# Fitting a minibinder to a bacterial DUF402 protein

An aspartate on one of the target's strands meets two arginines from the starting binder, one from its N-terminal loop and one from its first helix. The target is a bacterial DUF402 domain-containing protein, and the binder is a 68-residue minibinder.

Target: MKGGVTVSAHEKIKLRFTFDETIDGLVKGQIYDAVKCDEKVGRLPAVRIIYDDGFMQLCPVFWFDLVENYTYFIDGDCAFDSFILHSTMFKEIKMVDVNYNEIIAEADLYESKWDSGYDMACIGLTNGYYYKQDEIRSIEIL

Starting design: PLERKEADNPEGKRLRKQIFALQLRRDVVEYKIASYPDSEEYEQNKAILAGIKAELKEAFAQLRALNQ

Co-folded model of the target and the binder:
């Protein structure tokens, strides 16, 4: 039935539905609980949205945005990590790097792994530096 | 991390906004292709996607030139 996977509190994240088209069951601007998954919609990274009744729906990640004042971990899931990084654009963030330094800056450049010379996603910050996905531990939208 | 020379360049700022808009369009068109493979618009959407990818390649090339 549900694929034999039990969702734990440690696997749930929060995402805001922001897509401009009407999608049955989803309310624009509403925050949903979600669970990361390996499934895709075509070639697009996807996530499972959890409704109040526990029903889960596979949705492309680009339908969503990050929630402010909520920490997202860059944990090596290339597709979802890329979505997190892309979703920081033109927002003030707190980034924790792999050495546990806290960096507060606006993000203003995103390169997918296809756009970058490093075979992974990258972001540029207004602090004058450019970070590869594997240099980042976590991101919070401020 | 690597140093960015283009960060304060006005043309760099314009290019980065252009890149962001193209990346968003790319996501939408890829979604349409994946979701509607039998659509009469399928081949048109694939052509649109190829155009977006070419524009992104050019925009990134221009941005990288500002870093030199």
């Amino acid at each position: 039935m549900k694929g034999g996977v039990t969702v734990s509190a440690h696997e749930k994240i929060k995402l805001r539905f922001t897509f401009d088209e009407t999608i049955d069951g989803l309310v624009k601007g509403q925050i949903y609980d979600a669970v990361k998954c390996d499934e895709k919609v075509g070639r697009l990274p996807a996530v499972r949205i959890i409704y109040d009744d526990g029903f889960m729906q596979l949705c492309p990640v680009f339908w969503f945005d990050l929630v402010e004042n909520y920490t997202y971990f860059i944990d090596g899931d290339c597709a979802f990590d890329s979505f997190i990084l892309h979703s920081t654009m033109f927002k003030e963030i707190k980034m924790v790097d792999v050495n546990y330094n806290e960096i507060i800056a606006e993000a203003d450049l995103y390169e997918s792994k296809w756009d970058s010379g490093y075979d992974m996603a990258c972001i540029g910050l207004t602090n004058g530096y450019y970070y590869k996905q594997d240099e980042i531990r976590s991101i919070e939208i401020l | 991390p690597l140093e960015r020379k283009e960060a304060d360049n006005p043309e760099g700022k314009r290019l980065r906004k252009q890149i962001f808009a193209l990346q968003l369009r790319r996501d939408v068109v890829e979604y349409k292709i994946a979701s509607y493979p039998d659509s009469e618009e399928y081949e048109q959407n694939k052509a649109i996607l190829a155009g977006i990818k070419a524009e992104l390649k050019e925009a990134f090339a221009q941005l990288r030139a500002l870093n030199q």

All structures and effects here come from computational prediction, not measurement. Each candidate is built on the parent, the best design so far, and compared with it.

## The aromatic patch and the strand face

We begin with L24V and Y31W in the binder's first helix. L24 grazes the target's H86, while Y31 rests against P60, F62 and W63. According to the structural model, the pair increases binding, and this candidate becomes the parent. V24 makes no stable contact. W31 leaves P60, keeps F62 and W63, and reaches F19, E21 and I23. The larger ring may cover more of this mostly hydrophobic patch, but the two substitutions share the result.

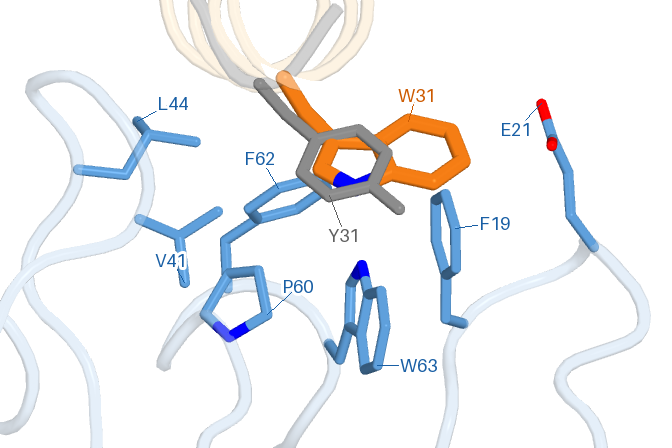
Y31W near the target's F19, E21, F62 and W63, with the old side chain gray, the new one orange and target residues blue. Dashes in these pictures mark polar contacts in a single prediction; a bond that most other predictions lack is treated as absent in the text.

A7V changes a loop alanine that has no lasting contact with the target. If we introduce it, we see tighter predicted binding, so it is carried forward. V7 lies against the target's T126, probably burying surface that a methyl group cannot reach. Distant contacts shift too, with binder R26 and R64 forming salt bridges to target D115 and E111.

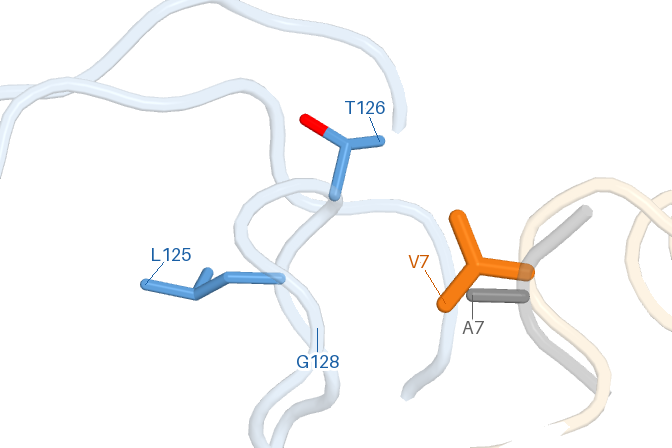
A7V beside the target's L125, T126 and G128.

Next come R16E and I19Y in the first helix. R16 forms a salt bridge with the target's aspartate, D108, and leans on L109, which I19 only brushes. With these substitutions, the binder is predicted to grip far worse. The model cannot place it with confidence, so there are no new contacts to read. Repulsion between E16 and D108 is plausible, though the bulky tyrosine may contribute.

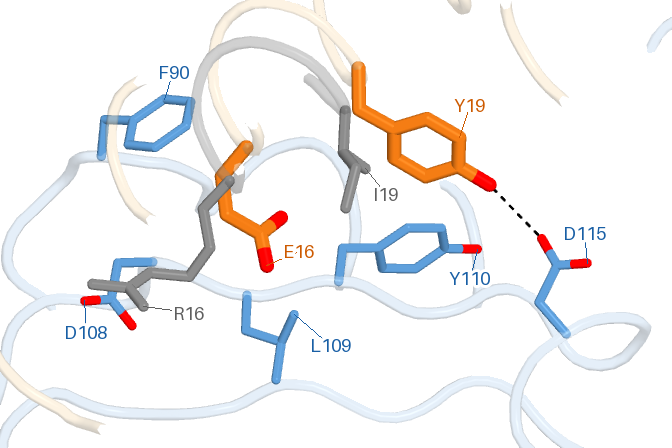
R16E and I19Y with the target's F90, D108 and L109.

V7H and I19M replace the valine on target T126 and the isoleucine at the edge of L109. Applied to this binder, they are predicted to be detrimental. H7 contacts G128 instead of T126, while M19 remains marginal. Losing the valine's fit may be the cost, although neither substitution is isolated.

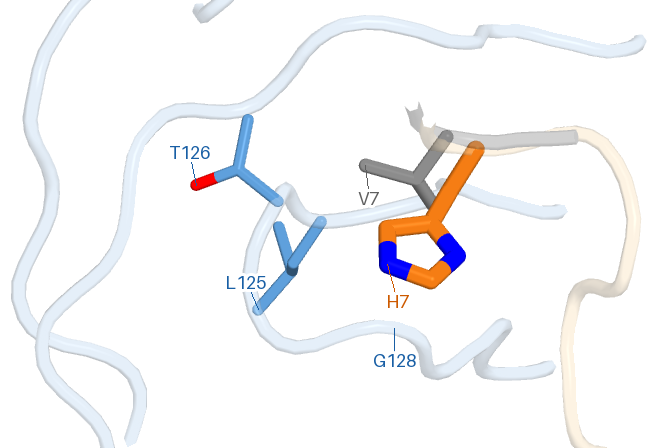
V7H near the target's T126 and G128.

## Along the first helix and back to the N-terminus

R25E and D27N alter two charges on the helix. R25 has no regular partner on the target, and D27 lies against L44 and F62. Should both be adopted, the model expects the target to be held more tightly, and this candidate is the new parent. E25 stays out of the interface, N27 keeps only F62, and binder Q23 regains contact with target H86. A neutral amide may be easier to bury against a phenyl ring than a carboxylate, but R25E could also matter.

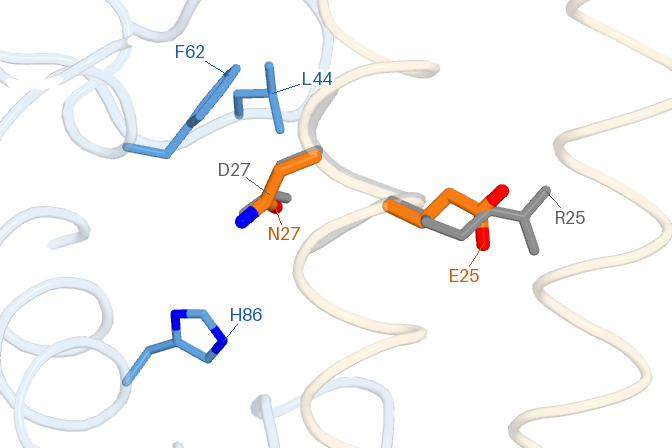
D27N and R25E with the target's L44, F62 and H86.

E6I and K17W take a loop glutamate that skims target L109 and a helix lysine resting on F90. The structural model says they decrease binding. I6 has no persistent contact, and W17 still meets only F90. The larger ring finds no new partner, but the contacts do not clearly explain the decline.

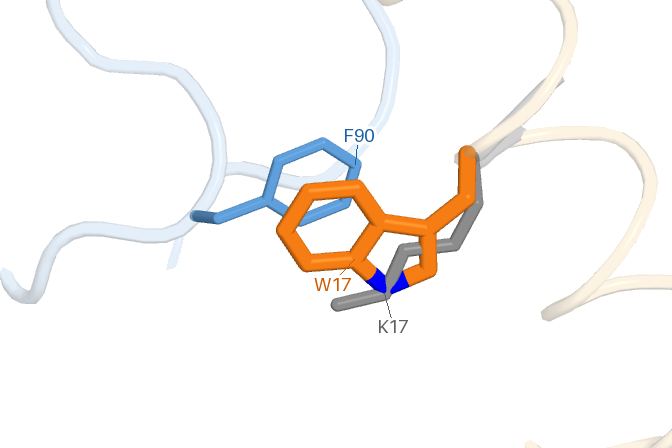
K17W beside the target's F90.

P1A and E6Q change the terminal proline, which lies on target Y129 and Y131, and the same glutamate near L109. Introducing them gives looser binding in the prediction. A1 keeps both tyrosines and adds a backbone hydrogen bond to E135, but Q6 loses L109 and binder V7 slips off T126. The loop may be seated less well without the rigid proline or the glutamate.

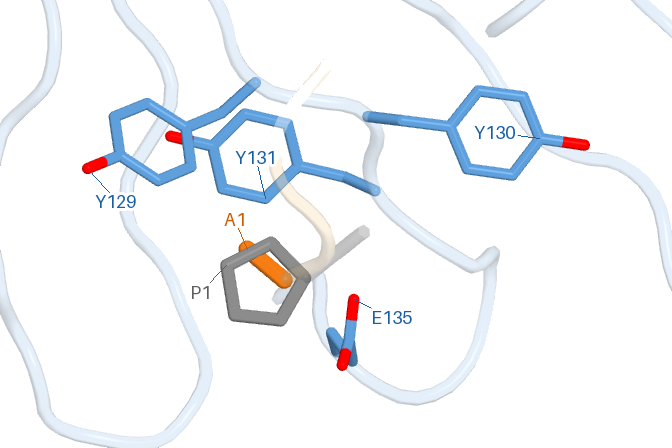
P1A near the target's Y129, Y131 and E135.

E6M and R16N replace that glutamate and the arginine paired with target D108. With both, the modelled grip is worse. M6 finds no partner. N16 touches F90, D108 and L109 and hydrogen-bonds to the D108 backbone, which apparently does not make up for the salt bridge. Every candidate lacking E6 has also fared worse, though always alongside another substitution.

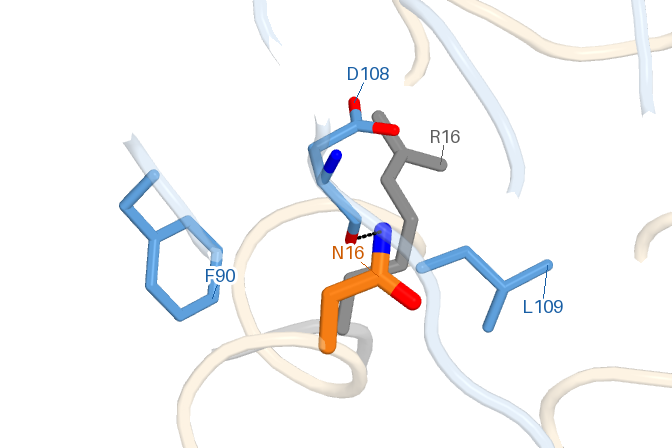
R16N with the target's F90, D108 and L109.

R26T and N27S change the arginine that pairs with target D115 and the asparagine on F62. Together they are predicted to be neutral, and the parent stays. T26 loses the salt bridge, while S27 still touches F62. That ion pair seems dispensable, and serine's tolerance fits a preference for a small uncharged residue at position 27.

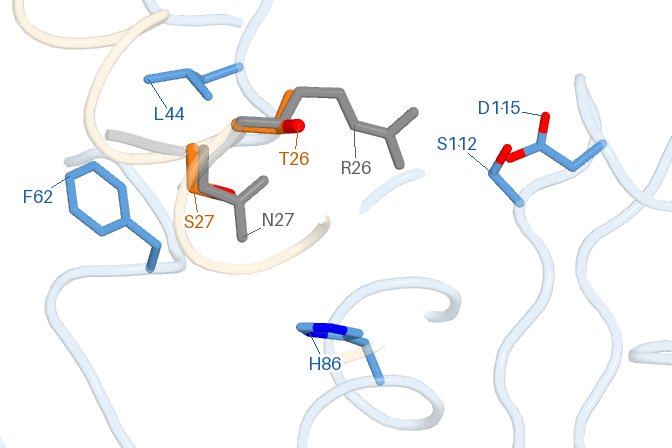
N27S and R26T near the target's F62 and D115.

W31Y restores the original tyrosine in place of the tryptophan spanning target F19, E21, I23, F62 and W63. Should it be adopted, the target is expected to be held about equally tightly, so the parent keeps W31. Y31 gives up E21 and I23, retains the rest and picks up P60. Either ring appears to serve here, which cautions against crediting tryptophan alone for the first candidate's gain.

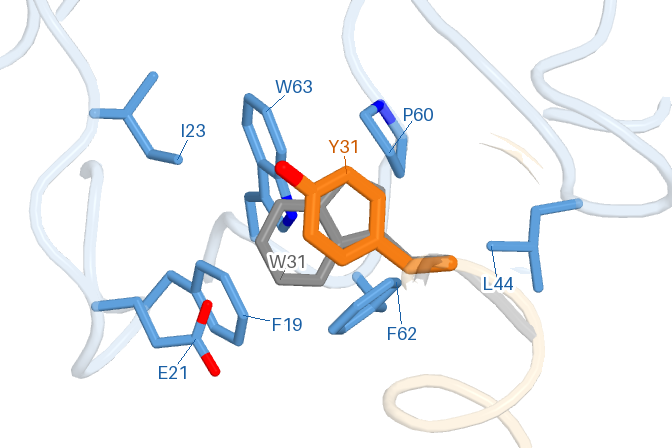
W31Y among the target's F19, P60, F62 and W63.

## The tyrosine strand and the acidic side chains

R4N and V7Y both fall in the binder's loop, where V7 touches target T126. R4 forms a salt bridge with D108, lies along G124, G128, Y129 and Y130, and hydrogen-bonds to the backbones of L125 and G128. According to the model, the pair decreases binding. Y7 still meets T126, but N4 retains only the backbone bond to G128. Asparagine probably lacks the reach and charge this position needs, though Y7 may share the cost.

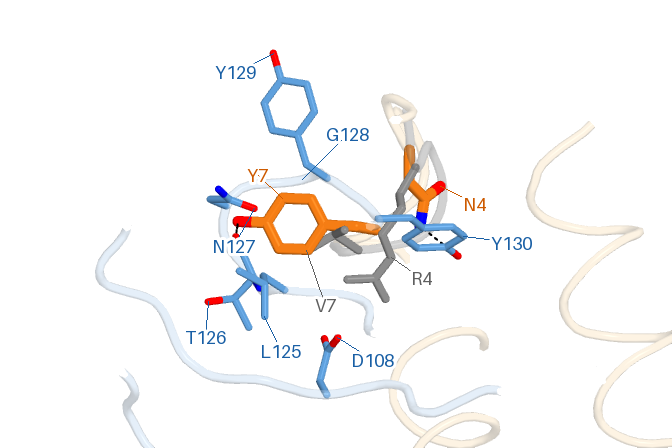
R4N and V7Y with the target's D108, T126, G128 and Y130.

E3Q neutralizes a loop glutamate in glancing contact with target G128 and Y129. If we introduce it, predicted binding holds about steady, and the parent is unchanged. Q3 settles against Y129, but the charge at this position seems to matter little.

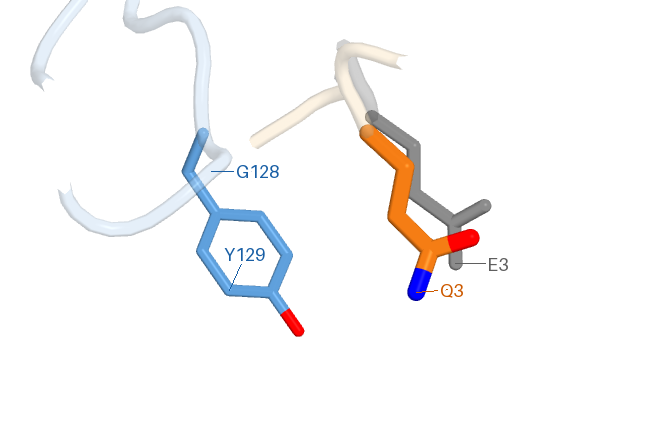
E3Q beside the target's G128 and Y129.

R16M and R64M replace an arginine on each helix. R16 pairs with target D108, while R64 pairs with E111 and hydrogen-bonds to the D115 backbone. With both substitutions, the computed grip is far worse. M16 still lies against D108 and L109, and M64 disengages. Methionine mimics arginine's aliphatic stem but not its charged tip, so the lost polar contacts are the likely cause. We cannot say which arginine matters more.

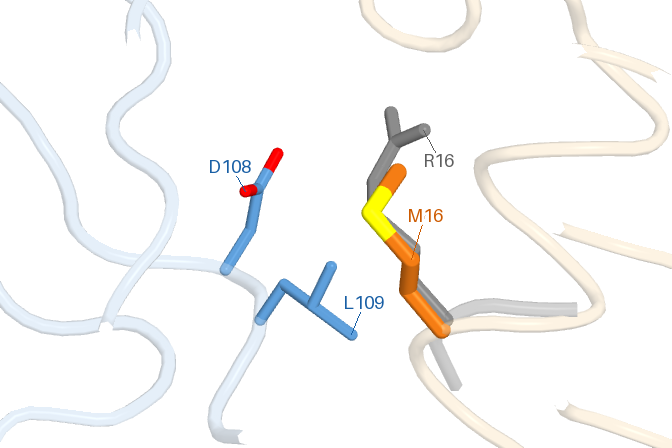
R16M beside the target's D108 and L109.

L2Y enlarges a leucine that touches target Y118 and makes a backbone hydrogen bond with Y130. It is predicted to be neutral for binding and is not carried forward. Y2 preserves both interactions and adds side-chain contact with Y130 and K132. The backbone pairing, open to either residue, may be what counts.

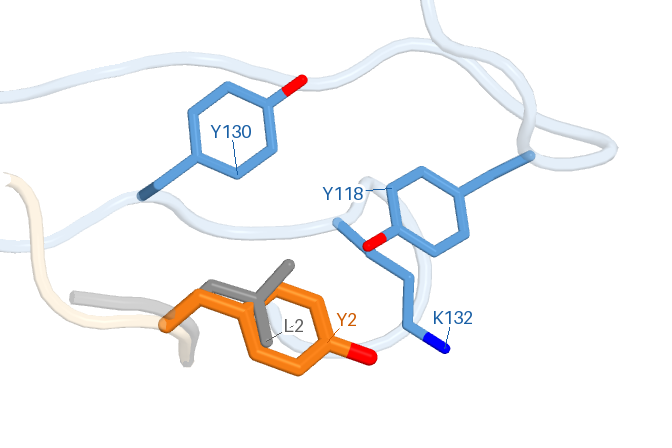
L2Y near the target's Y118, Y130 and K132.

R4Q and F20W change the loop arginine that reaches target D108 and a helix phenylalanine seated on H86, M89 and F90. Should they be adopted, the predicted hold on the target is weaker. Q4 keeps the G128 backbone bond and touches Y130, but loses D108 and L125. W20 loses H86. As with asparagine, an amide seems a poor stand-in for R4, although the tryptophan may also fit less well.

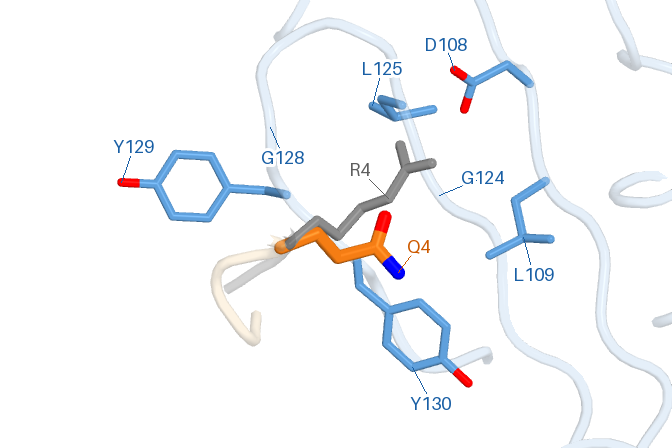
R4Q with the target's D108, L125, G128 and Y130.

Q23N and E30R both sit on the first helix. Q23 touches target H86 and hydrogen-bonds to the Y110 backbone, and E30 lies on L44. The model has this pair decreasing binding. N23 keeps H86 but loses Y110, presumably because it is too short. R30 keeps L44 and bonds to the backbone of target R43, but may bring unwelcome positive charge near that arginine.

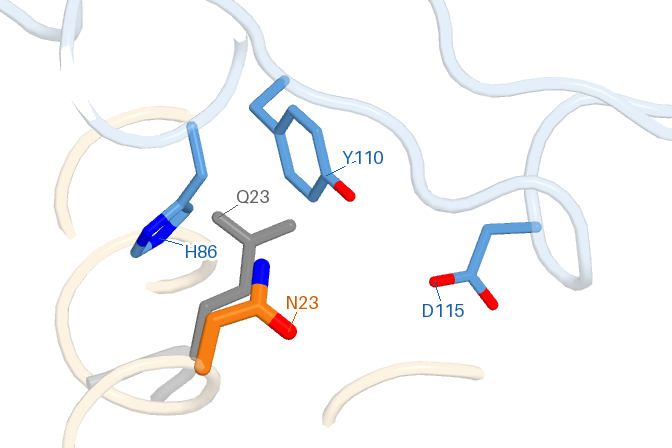
Q23N near the target's H86 and Y110.

## What the target wants

The best design carries A7V, L24V, R25E, D27N and Y31W. It is predicted to bind far better than the start, with a confidently modelled interface.

Final design: PLERKEVDNPEGKRLRKQIFALQVERNVVEWKIASYPDSEEYEQNKAILAGIKAELKEAFAQLRALNQ

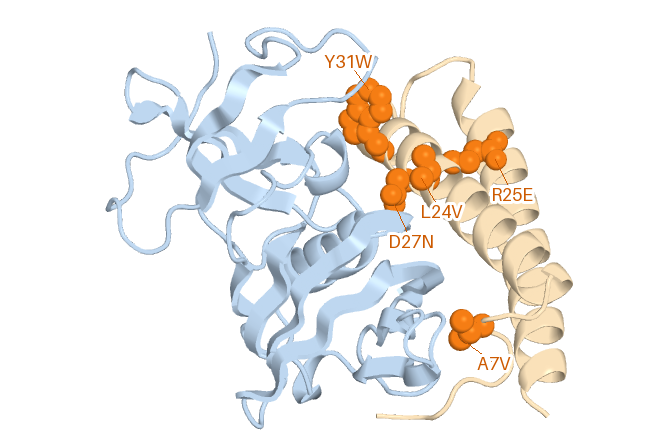
The final complex, with the target pale blue, the binder pale orange and side chains that differ from the start as orange spheres.

The predictions favor arginines at binder positions 4 and 16 to meet target D108, and probably at 64 to meet E111, though each was changed only in paired substitutions. They favor a loop whose backbone pairs with target G128 and Y130, with a compact hydrophobic residue at 7 against T126. On the helix, they support phenylalanine at 20 on H86, M89 and F90, glutamine at 23 reaching Y110, a small uncharged residue at 27 beside F62, and tryptophan or tyrosine at 31 on F62 and W63.

Binder positions 2, 3 and 26 look tolerant. The models argue most strongly against removing or reversing the positive charges facing D108, and more tentatively against replacing binder P1, E6, K17 or E30. Extra bulk or an extra hydrogen bond does not by itself promise better predicted binding.